# Nanobody substitutions against the phosphoribosylaminoimidazole carboxylase ATPase subunit

The target is the phosphoribosylaminoimidazole carboxylase ATPase subunit from Epsilonproteobacteria, possibly a single domain of it.

Target sequence: MKNSNLFEIEQLPQIDSEIFETLIKHKNVTVKKIISNTLKTPQTFVQEEDEFVVLLKGCAKIEINGEIKKLKAGDWLFIPANTTHTLIKTKKTAVWLAVYIY

Starting nanobody, numbered sequentially: QVQLVESGGGSVQAGGSLRLSCAASGNVSIISLLGWFRQGPGKEREGVASIGTRSGIPYYTDSVKGRFTISQDNAKNTIYLQMNSLKPEDTAMYFCAGQSGPRYNLFNPGYFGYWGRGTQVTVSS

Predicted complex (target, then binder):
Amino acid sequence: MKNSNLFEIEQLPQIDSEIFETLIKHKNVTVKKIISNTLKTPQTFVQEEDEFVVLLKGCAKIEINGEIKKLKAGDWLFIPANTTHTLIKTKKTAVWLAVYIY
Amino acid sequence: QVQLVESGGGSVQAGGSLRLSCAASGNVSIISLLGWFRQGPGKEREGVASIGTRSGIPYYTDSVKGRFTISQDNAKNTIYLQMNSLKPEDTAMYFCAGQSGPRYNLFNPGYFGYWGRGTQVTVSS
């Protein structure tokens, strides 16, 4: 069988929505693939885990700690536990890899 | 296999107070965020307040900040919404809702997978 490929999109979520796929759940680490389809409505998230997230495809605009960050493919963020962040929008289809550490 | 059951709704006059409860049962350990939503007549369901079940950190929408307090009792798997200084605009069916984590949206109902049946709050002028 072929190796799994993070850039392959088998099912595109509806516009202004996201889908999540758990790739690994091991001890205190969860790794997820996230696909965001043209997010237009700002969404505020939080998690109780530390998060390392990288944008693999597309563009995104995120507000964290009062600072707006514009991300392109290859950019990453570390979001400490219990830090609210607002995904303001994504352009086209955005693909993310997120690692949650508890 | 999570059930959420609201209670404490009723009728009060403007300026009054009510306290809502939401008891969670079943596989409650999968729920990372619990919150309250409300839906007024002819309106869409909107977020009110949320609380991280492990952190205990509360979050509020602007319309209720300073008037409503969300809290939890982990021993009873229950969250509460203390509603003070009630206004006629607060009249709505109030729903308890939950998300499993790790990533959760504070107030978008489309991200909440577990819902109670609701409890009616009516505020008369």
């Amino acid at each position: 069988m072929k190796n799994s490929n993070l850039f392959e999109i088998e099912q595109l979520p509806q516009i202004d929505s996201e889908i999540f796929e758990t790739l690994i759940k091991h001890k205190n680490v969860t790794v997820k693939k996230i696909i965001s389809n043209t997010l237009k409505t700002p969404q505020t998230f939080v998690q109780e885990e530390d998060e390392f997230v990288v944008l693999l495809k597309g563009c995104a605009k995120i507000e964290i700690n009062g600072e707006i960050k514009k991300l392109k493919a290859g950019d990453w963020l570390f979001i400490p536990a219990n830090t609210t962040h607002t995904l303001i929008k994504t352009k086209k289809t955005a693909v993310w890899l997120a690692v949650y550490i508890y | 296999q999570v059930q959420l059951v609201e209670s404490g709704g009723g009728s009060v006059q403007a300026g009054g107070s009510l306290r809502l409860s939401c008891a969670a049962s079943g596989n409650v350990s999968i729920i990372s965020l619990l919150g309250w939503f409300r839906q007024g007549p002819g309106k869409e369901r909107e977020g009110v307040a949320s609380i991280g079940t492990r952190s205990g950190i509360p979050y509020y929408t602007d319309s209720v900040k300073g008037r409503f307090t969300i809290s939890q009792d982990n021993a009873k798997n229950t969250i509460y919404l203390q509603m003070n200084s009630l206004k006629p605009e607060d009249t709505a069916m109030y729903f308890c809702a939950g998300q499993s984590g790790p990533r959760y949206n504070l107030f978008n109902p489309g991200y909440f997978g577990y819902w109670g049946r609701g409890t009616q709050v009516t505020v008369s002028s």

The structures and binding effects described here, however plausible, are computed rather than measured.

## 1. G52L

The binder's Gly52, in CDR2, only grazes target Glu48. Once G52L is introduced, the binder is predicted to be neither tighter nor weaker, and glycine stays. Leucine rests against target Val46 and Glu48, so there appears to be room for a side chain but little reward for one.

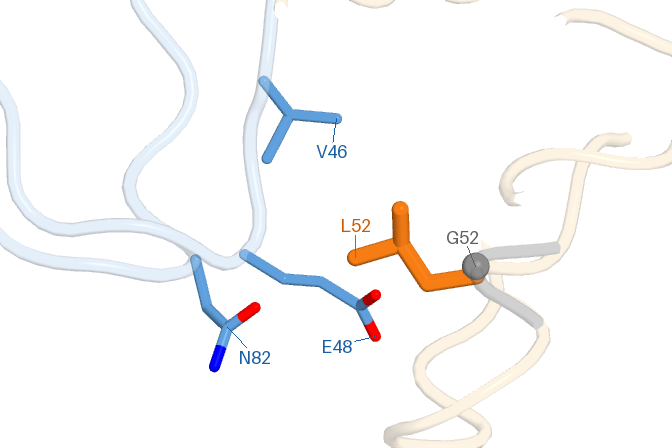
G52L beside target Val46, Glu48 and Asn82, with the old side chain gray, the new one orange and the target's residues blue. Each close-up shows one of several predicted models, with close polar atoms joined by dashes; the text goes by what most predictions agree on, which may be fewer bonds.

## 2. P102I/G110L

In CDR3, Pro102 lies against target Lys32 and Tyr100, while Gly110 makes no lasting contact. With P102I/G110L, the modelled complex seems just as tightly bound, and neither is adopted. Ile102 meets target Thr30, Glu49 and Tyr100, and Leu110 reaches target Ser17. The binder gains hydrogen bonds to the backbone of target Asp16 and Glu18 but loses some packing at Val46 and Gln47, changes that may cancel.

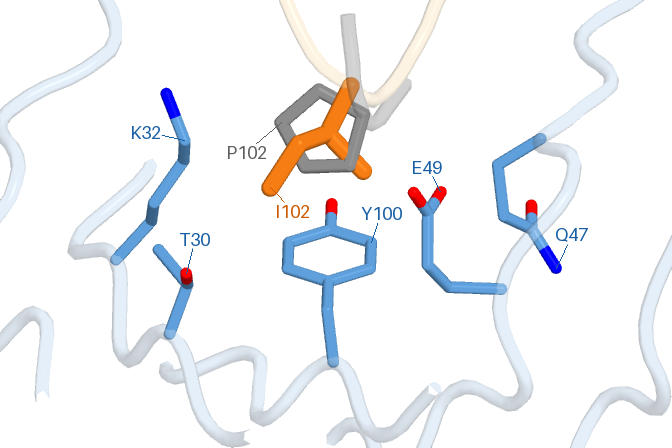
P102I with target Thr30, Lys32, Gln47, Glu49 and Tyr100.

## 3. Y59L/P102L

CDR2's Tyr59 covers target Val46 and Thr84, and binder Pro102 touches target Lys32 and Tyr100. Introducing Y59L/P102L sharply decreases predicted affinity, so the parent sequence stands. The variant has no reliable modelled placement, leaving no contacts to explain the loss, and neither substitution can be blamed individually.

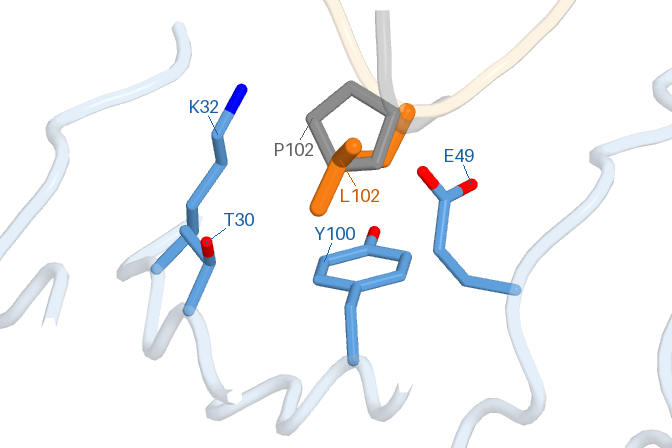
P102L with target Thr30, Lys32, Glu49 and Tyr100.

## 4. Y111S

Tyr111 of CDR3 hydrogen-bonds to target Glu18 and sets its ring against target Phe20 and Phe45. Predicted binding by the Y111S variant trails that of the parent sequence, and tyrosine stays. The new binding geometry is uncertain, but serine is probably too short either to cover the phenylalanines or to reach the glutamate.

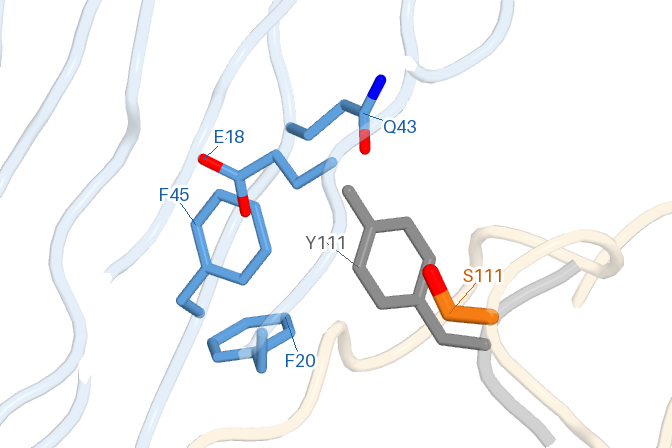
Y111S with target Glu18, Phe20, Gln43 and Phe45.

## 5. Y104F/L106F

CDR3's Tyr104 and Leu106 form backbone hydrogen bonds with target Val46 and Thr44, respectively. The tyrosine also contacts target Val46, Gln47 and Glu48, and the leucine Thr44 and Val46. It would seem that Y104F/L106F leaves predicted affinity lower, and the pair is dropped. No dependable arrangement emerges, so the missing hydroxyl, the added bulk or both could be responsible.

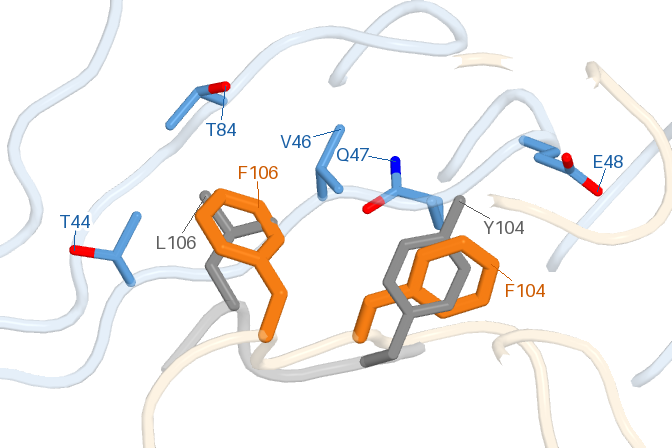
Y104F/L106F with target Thr44, Val46, Gln47, Glu48 and Thr84.

## 6. R103T/Y111P

CDR3's Arg103 forms a salt bridge with target Glu18 and lies along Phe20, Ile34, Phe45 and Tyr100. Binder Tyr111 shares Glu18 and both phenylalanines. Once R103T/Y111P is introduced, the binder is expected to be weaker, and both original residues stay. Thr103 touches target Phe45 and Gln47 and hydrogen-bonds to Tyr100, while Pro111 makes no steady contact. Together they abandon target Glu18 and Phe20, a likely source of the loss.

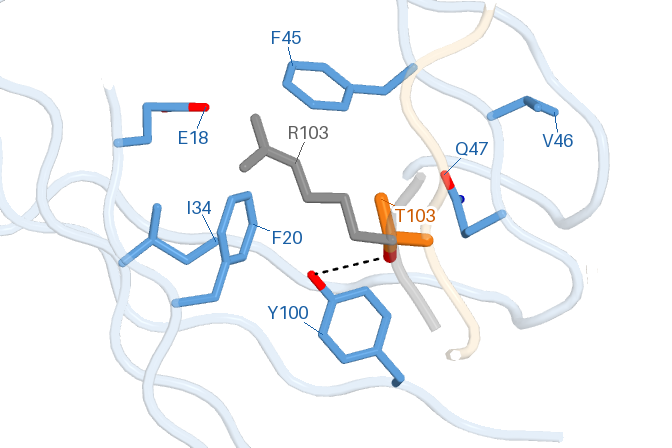
R103T with target Glu18, Phe20, Ile34, Phe45, Val46, Gln47 and Tyr100.

## 7. L106Y

Binder Leu106 pairs its backbone with target Thr44 and nestles against Thr44 and Val46. With L106Y, the modelled complex seems far more loosely bound, so leucine remains. The variant cannot be placed with confidence. Both variants with a ring here fare poorly, suggesting that this spot suits a smaller, aliphatic side chain.

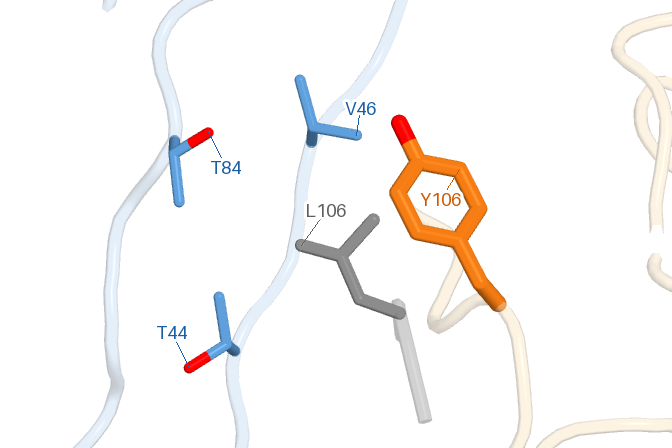
L106Y with target Thr44, Val46 and Thr84.

## 8. P102R

Binder Pro102 sits against target Lys32 and Tyr100. Introducing P102R increases predicted affinity, and this variant becomes the parent sequence. Arginine forms a salt bridge with target Glu49 and a backbone hydrogen bond with Glu48, and lies against both and target Tyr102. Positive charge suits this acidic loop, and arginine has the backbone NH that proline lacks. These gains apparently outweigh several losses, including the salt bridge from binder Arg103 to target Glu18.

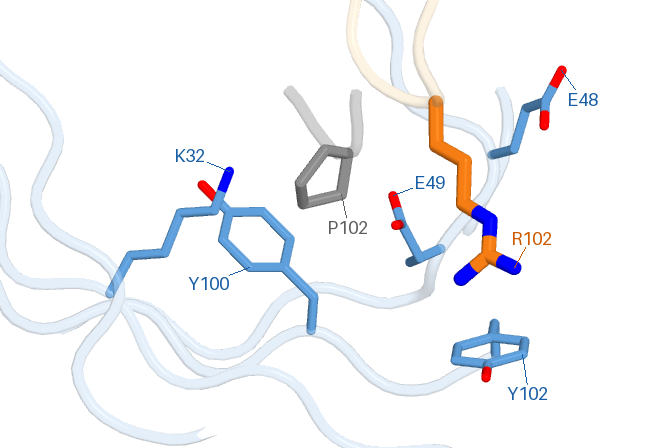
P102R with target Lys32, Glu48, Glu49, Tyr100 and Tyr102.

## 9. R54A

In the new parent sequence, CDR2's Arg54 forms a salt bridge with target Glu48. Predicted binding by the R54A variant falls behind, and arginine is retained. Alanine hardly reaches the glutamate, so the lost charge pair is the likely cost.

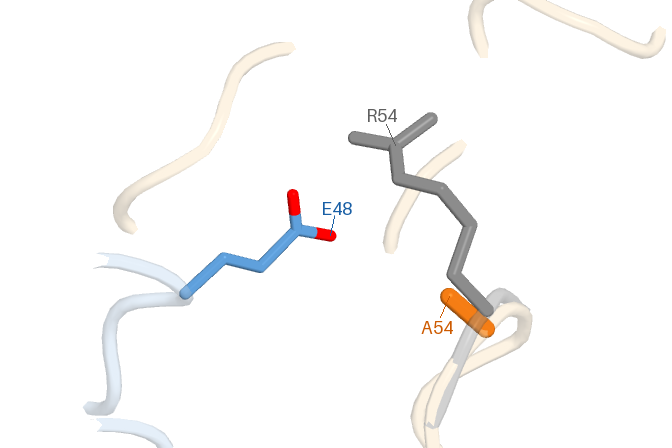
R54A with target Glu48.

## 10. S55V

Ser55 of CDR2 now only brushes target Asn82. It would seem that S55V leaves predicted affinity where it was, and serine stays. Valine is just as marginal a contact, while binder Arg103 trades target Phe20 and Phe45 for Tyr100. Position 55 appears too peripheral for this swap to matter.

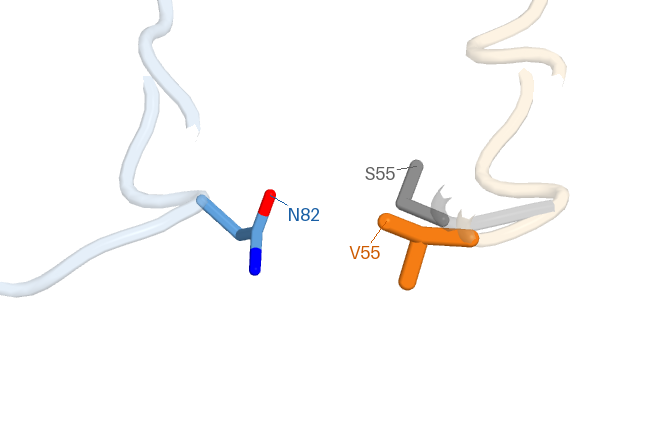
S55V with target Asn82.

## 11. R54S

Binder Arg54 pairs its charge with target Glu48. Once R54S is introduced, the binder is predicted to be weaker, and the substitution is discarded. Serine, like alanine, scarcely meets the glutamate. Polarity alone seems no replacement for arginine's length and charge.

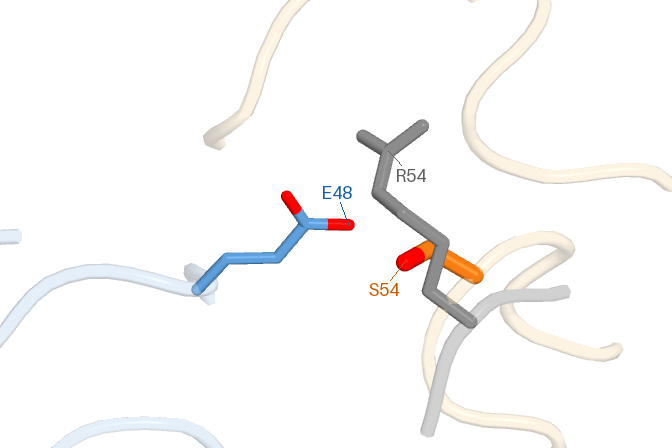
R54S with target Glu48.

## 12. I57R/G110L

CDR2's Ile57 leans on target Asn82, and CDR3's Gly110 has no stable partner. With I57R/G110L, the modelled complex seems more tightly bound, and both join the parent sequence. Arg57 hydrogen-bonds to the backbone of target Asn82, which isoleucine's side chain cannot do, and Leu110 meets target Asp16. Binder Arg103 also recovers its salt bridge with target Glu18. The credit cannot be divided, since neither substitution is tested alone and G110L also featured in the neutral step 2.

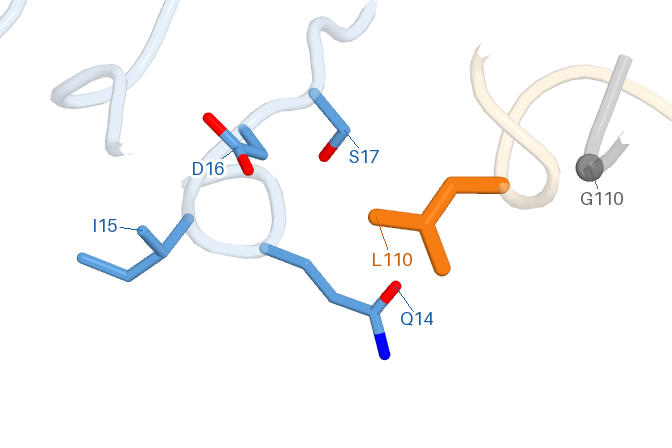
G110L with target Gln14, Ile15, Asp16 and Ser17.

## 13. R102I

Binder Arg102 holds target Glu48 through the backbone and Glu49 through a salt bridge. Introducing R102I greatly decreases predicted affinity, so arginine stays. Isoleucine turns to target Thr30, Lys32 and Tyr100, giving up both bonds, and a new salt bridge from binder Arg54 to target Glu49 does not compensate. Isoleucine has a backbone NH too, so arginine's advantage probably depends on its side chain.

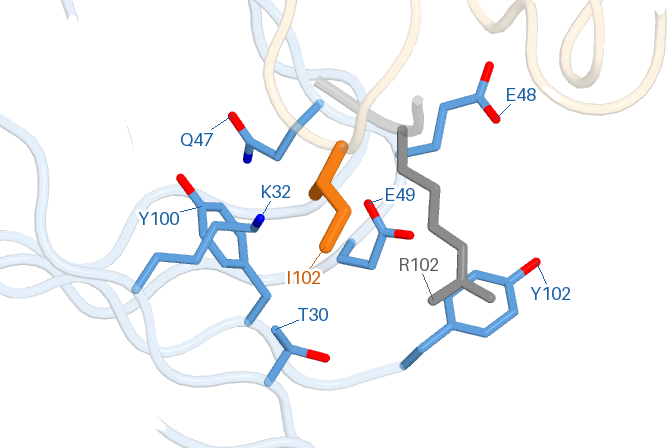
R102I with target Thr30, Lys32, Gln47, Glu48, Glu49, Tyr100 and Tyr102.

## 14. N105Q

CDR3's Asn105 hydrogen-bonds to target Gln43 and touches Phe45. Predicted binding by the N105Q variant falls far short of the parent sequence, which is kept. Glutamine preserves both interactions and adds a hydrogen bond to the backbone of target Thr44. Elsewhere, however, binder Arg102 loses its salt bridge to target Glu49, Tyr104 leaves target Glu48, and Asn108 loses its bond to target Asp16. The extra methylene may push the whole loop out of position.

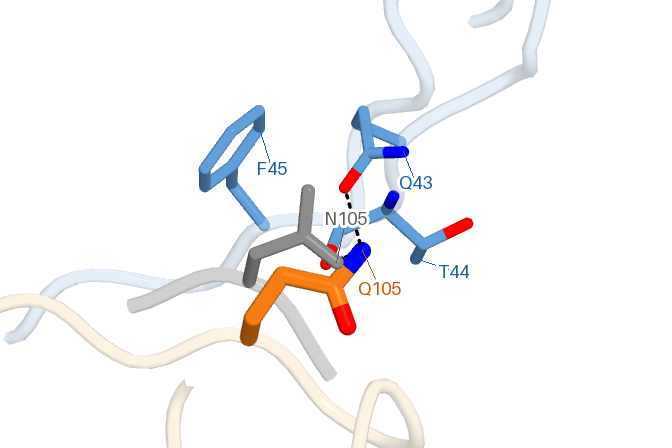
N105Q with target Gln43, Thr44 and Phe45.

## 15. Y104R

Binder Tyr104 pairs its backbone with target Val46 and lies over Val46 and Glu48. It would seem that Y104R leaves predicted affinity much lower, and it is set aside. Arginine keeps these contacts and adds a salt bridge to target Glu48. But binder Arg102 loses its hold on that residue and ends up near the like charge of target Lys25. The ring may be what keeps the neighboring residues seated.

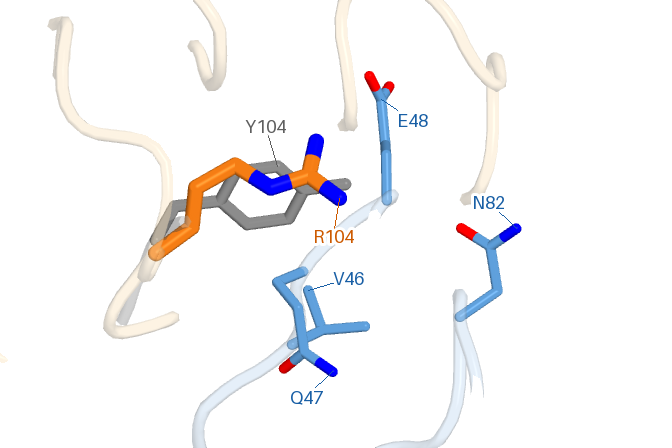
Y104R with target Val46, Gln47, Glu48 and Asn82.

## 16. G52L

In the current parent sequence, binder Gly52 has no consistent target contact. Once G52L is introduced, predicted binding is again neither tighter nor weaker, and glycine remains. Leucine just skims target Val46. Binder Tyr104 gains a hydrogen bond to target Glu48 while Tyr59 slips off target Val46, perhaps an even exchange.

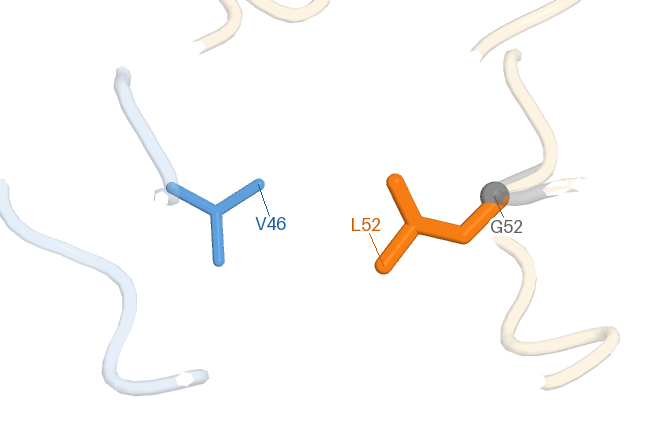
G52L with target Val46.

## 17. R103Y

Binder Arg103 forms a salt bridge with target Glu18 and runs along Phe45, Gln47 and Tyr100. With R103Y, the modelled complex seems more loosely bound, so arginine is kept. Tyrosine retains that packing and adds target Phe20, but the salt bridge disappears, as does binder Tyr111's packing against target Glu18. As with threonine in step 6, a neutral side chain seems to serve this partly acidic patch less well.

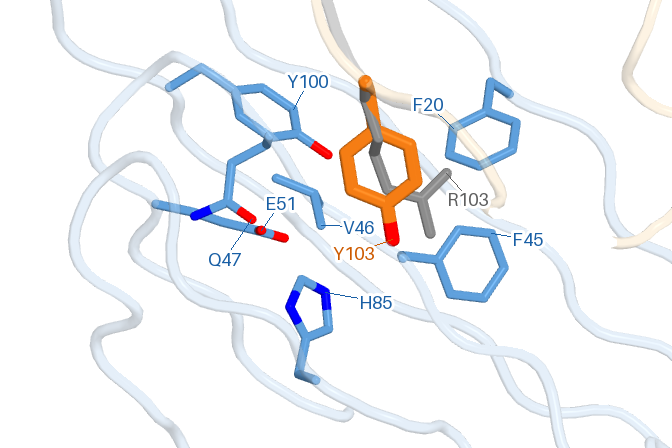
R103Y with target Phe20, Phe45, Val46, Gln47, Glu51, His85 and Tyr100.

## 18. Y104D

Binder Tyr104 spans target Val46 and Glu48, bonded to the backbone of the former. Introducing Y104D steeply decreases predicted affinity, and tyrosine stays. Aspartate holds Val46 but loses Glu48, which may repel it. Binder Arg102 again lets go of target Glu48, as in step 15. With either charge giving the same result, loss of the tyrosine itself is the likelier common cause.

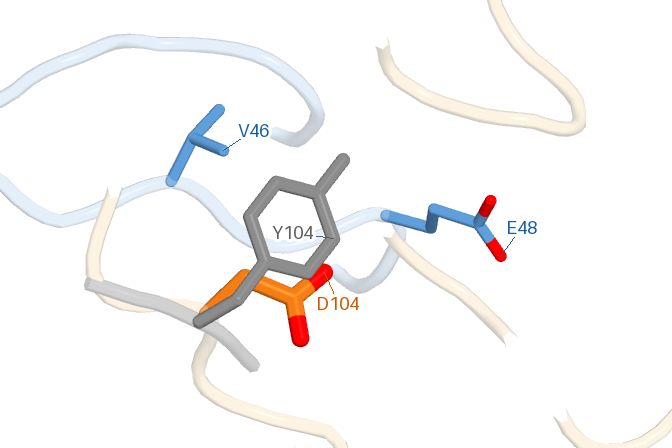
Y104D with target Val46 and Glu48.

## 19. S32G

Ser32 in CDR1 makes only glancing contact with target Glu48. Predicted binding by the S32G variant surpasses that of the parent sequence, and the substitution is kept. Glycine is no more engaged, but binder Arg54 now rests against target Glu48 and binder Tyr104 hydrogen-bonds to it. The benefit is probably indirect, with the smaller residue letting its neighbors settle around the glutamate.

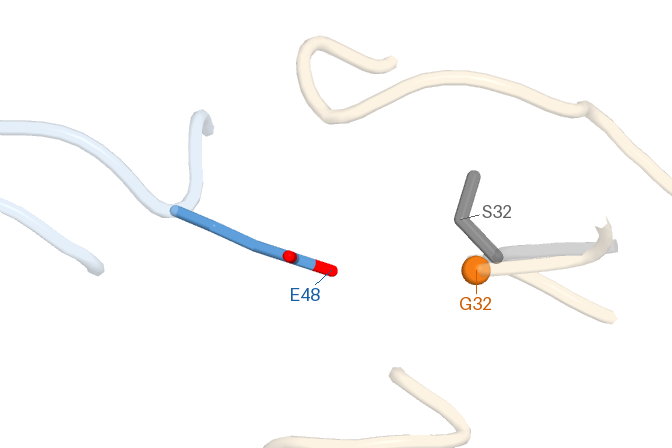
S32G with target Glu48.

## The resulting design

The best design carries S32G/I57R/P102R/G110L. It is predicted to bind far better than the starting nanobody, and its interface is modelled with confidence.

Final sequence: QVQLVESGGGSVQAGGSLRLSCAASGNVSIIGLLGWFRQGPGKEREGVASIGTRSGRPYYTDSVKGRFTISQDNAKNTIYLQMNSLKPEDTAMYFCAGQSGRRYNLFNPLYFGYWGRGTQVTVSS

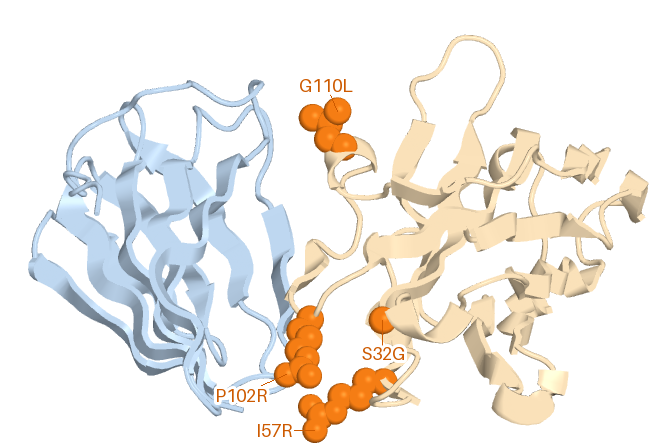
The whole final complex, with the target pale blue, the binder pale orange and the side chains that differ from the start as orange spheres.

## What the target wants from a binder

The predictions favor a CDR3 that pairs its backbone with target Thr44, Val46 and Glu48, through binder positions 106, 104 and 102. Along this stretch they prefer leucine at 106, a short amide at 105 for target Gln43, and tyrosine at 104. Binder Asn108 also bonds to target Gln43 and Asp16, though it was never varied.

They also favor long, positive side chains facing the target's glutamates: binder Arg54 and Arg102 at the Glu48–Glu49 loop, and Arg103 at Glu18. Binder Tyr111 complements Arg103, offering a ring to target Phe20 and Phe45 and a hydroxyl to Glu18. Glycine at binder position 32 appears to help indirectly. Arg57 and Leu110 are supported only as a pair, and Leu110 is not among the final design's clear contacts. Hydrophobic additions at binder positions 52 and 55 bring no predicted benefit.

The predictions argue against neutral replacements for the arginines at 54, 102 and 103, small residues at 111, a ring at 106, a longer side chain at 105, and either charge at 104. A new hydrogen bond or salt bridge is expected to help only if the rest of CDR3 stays seated on the target.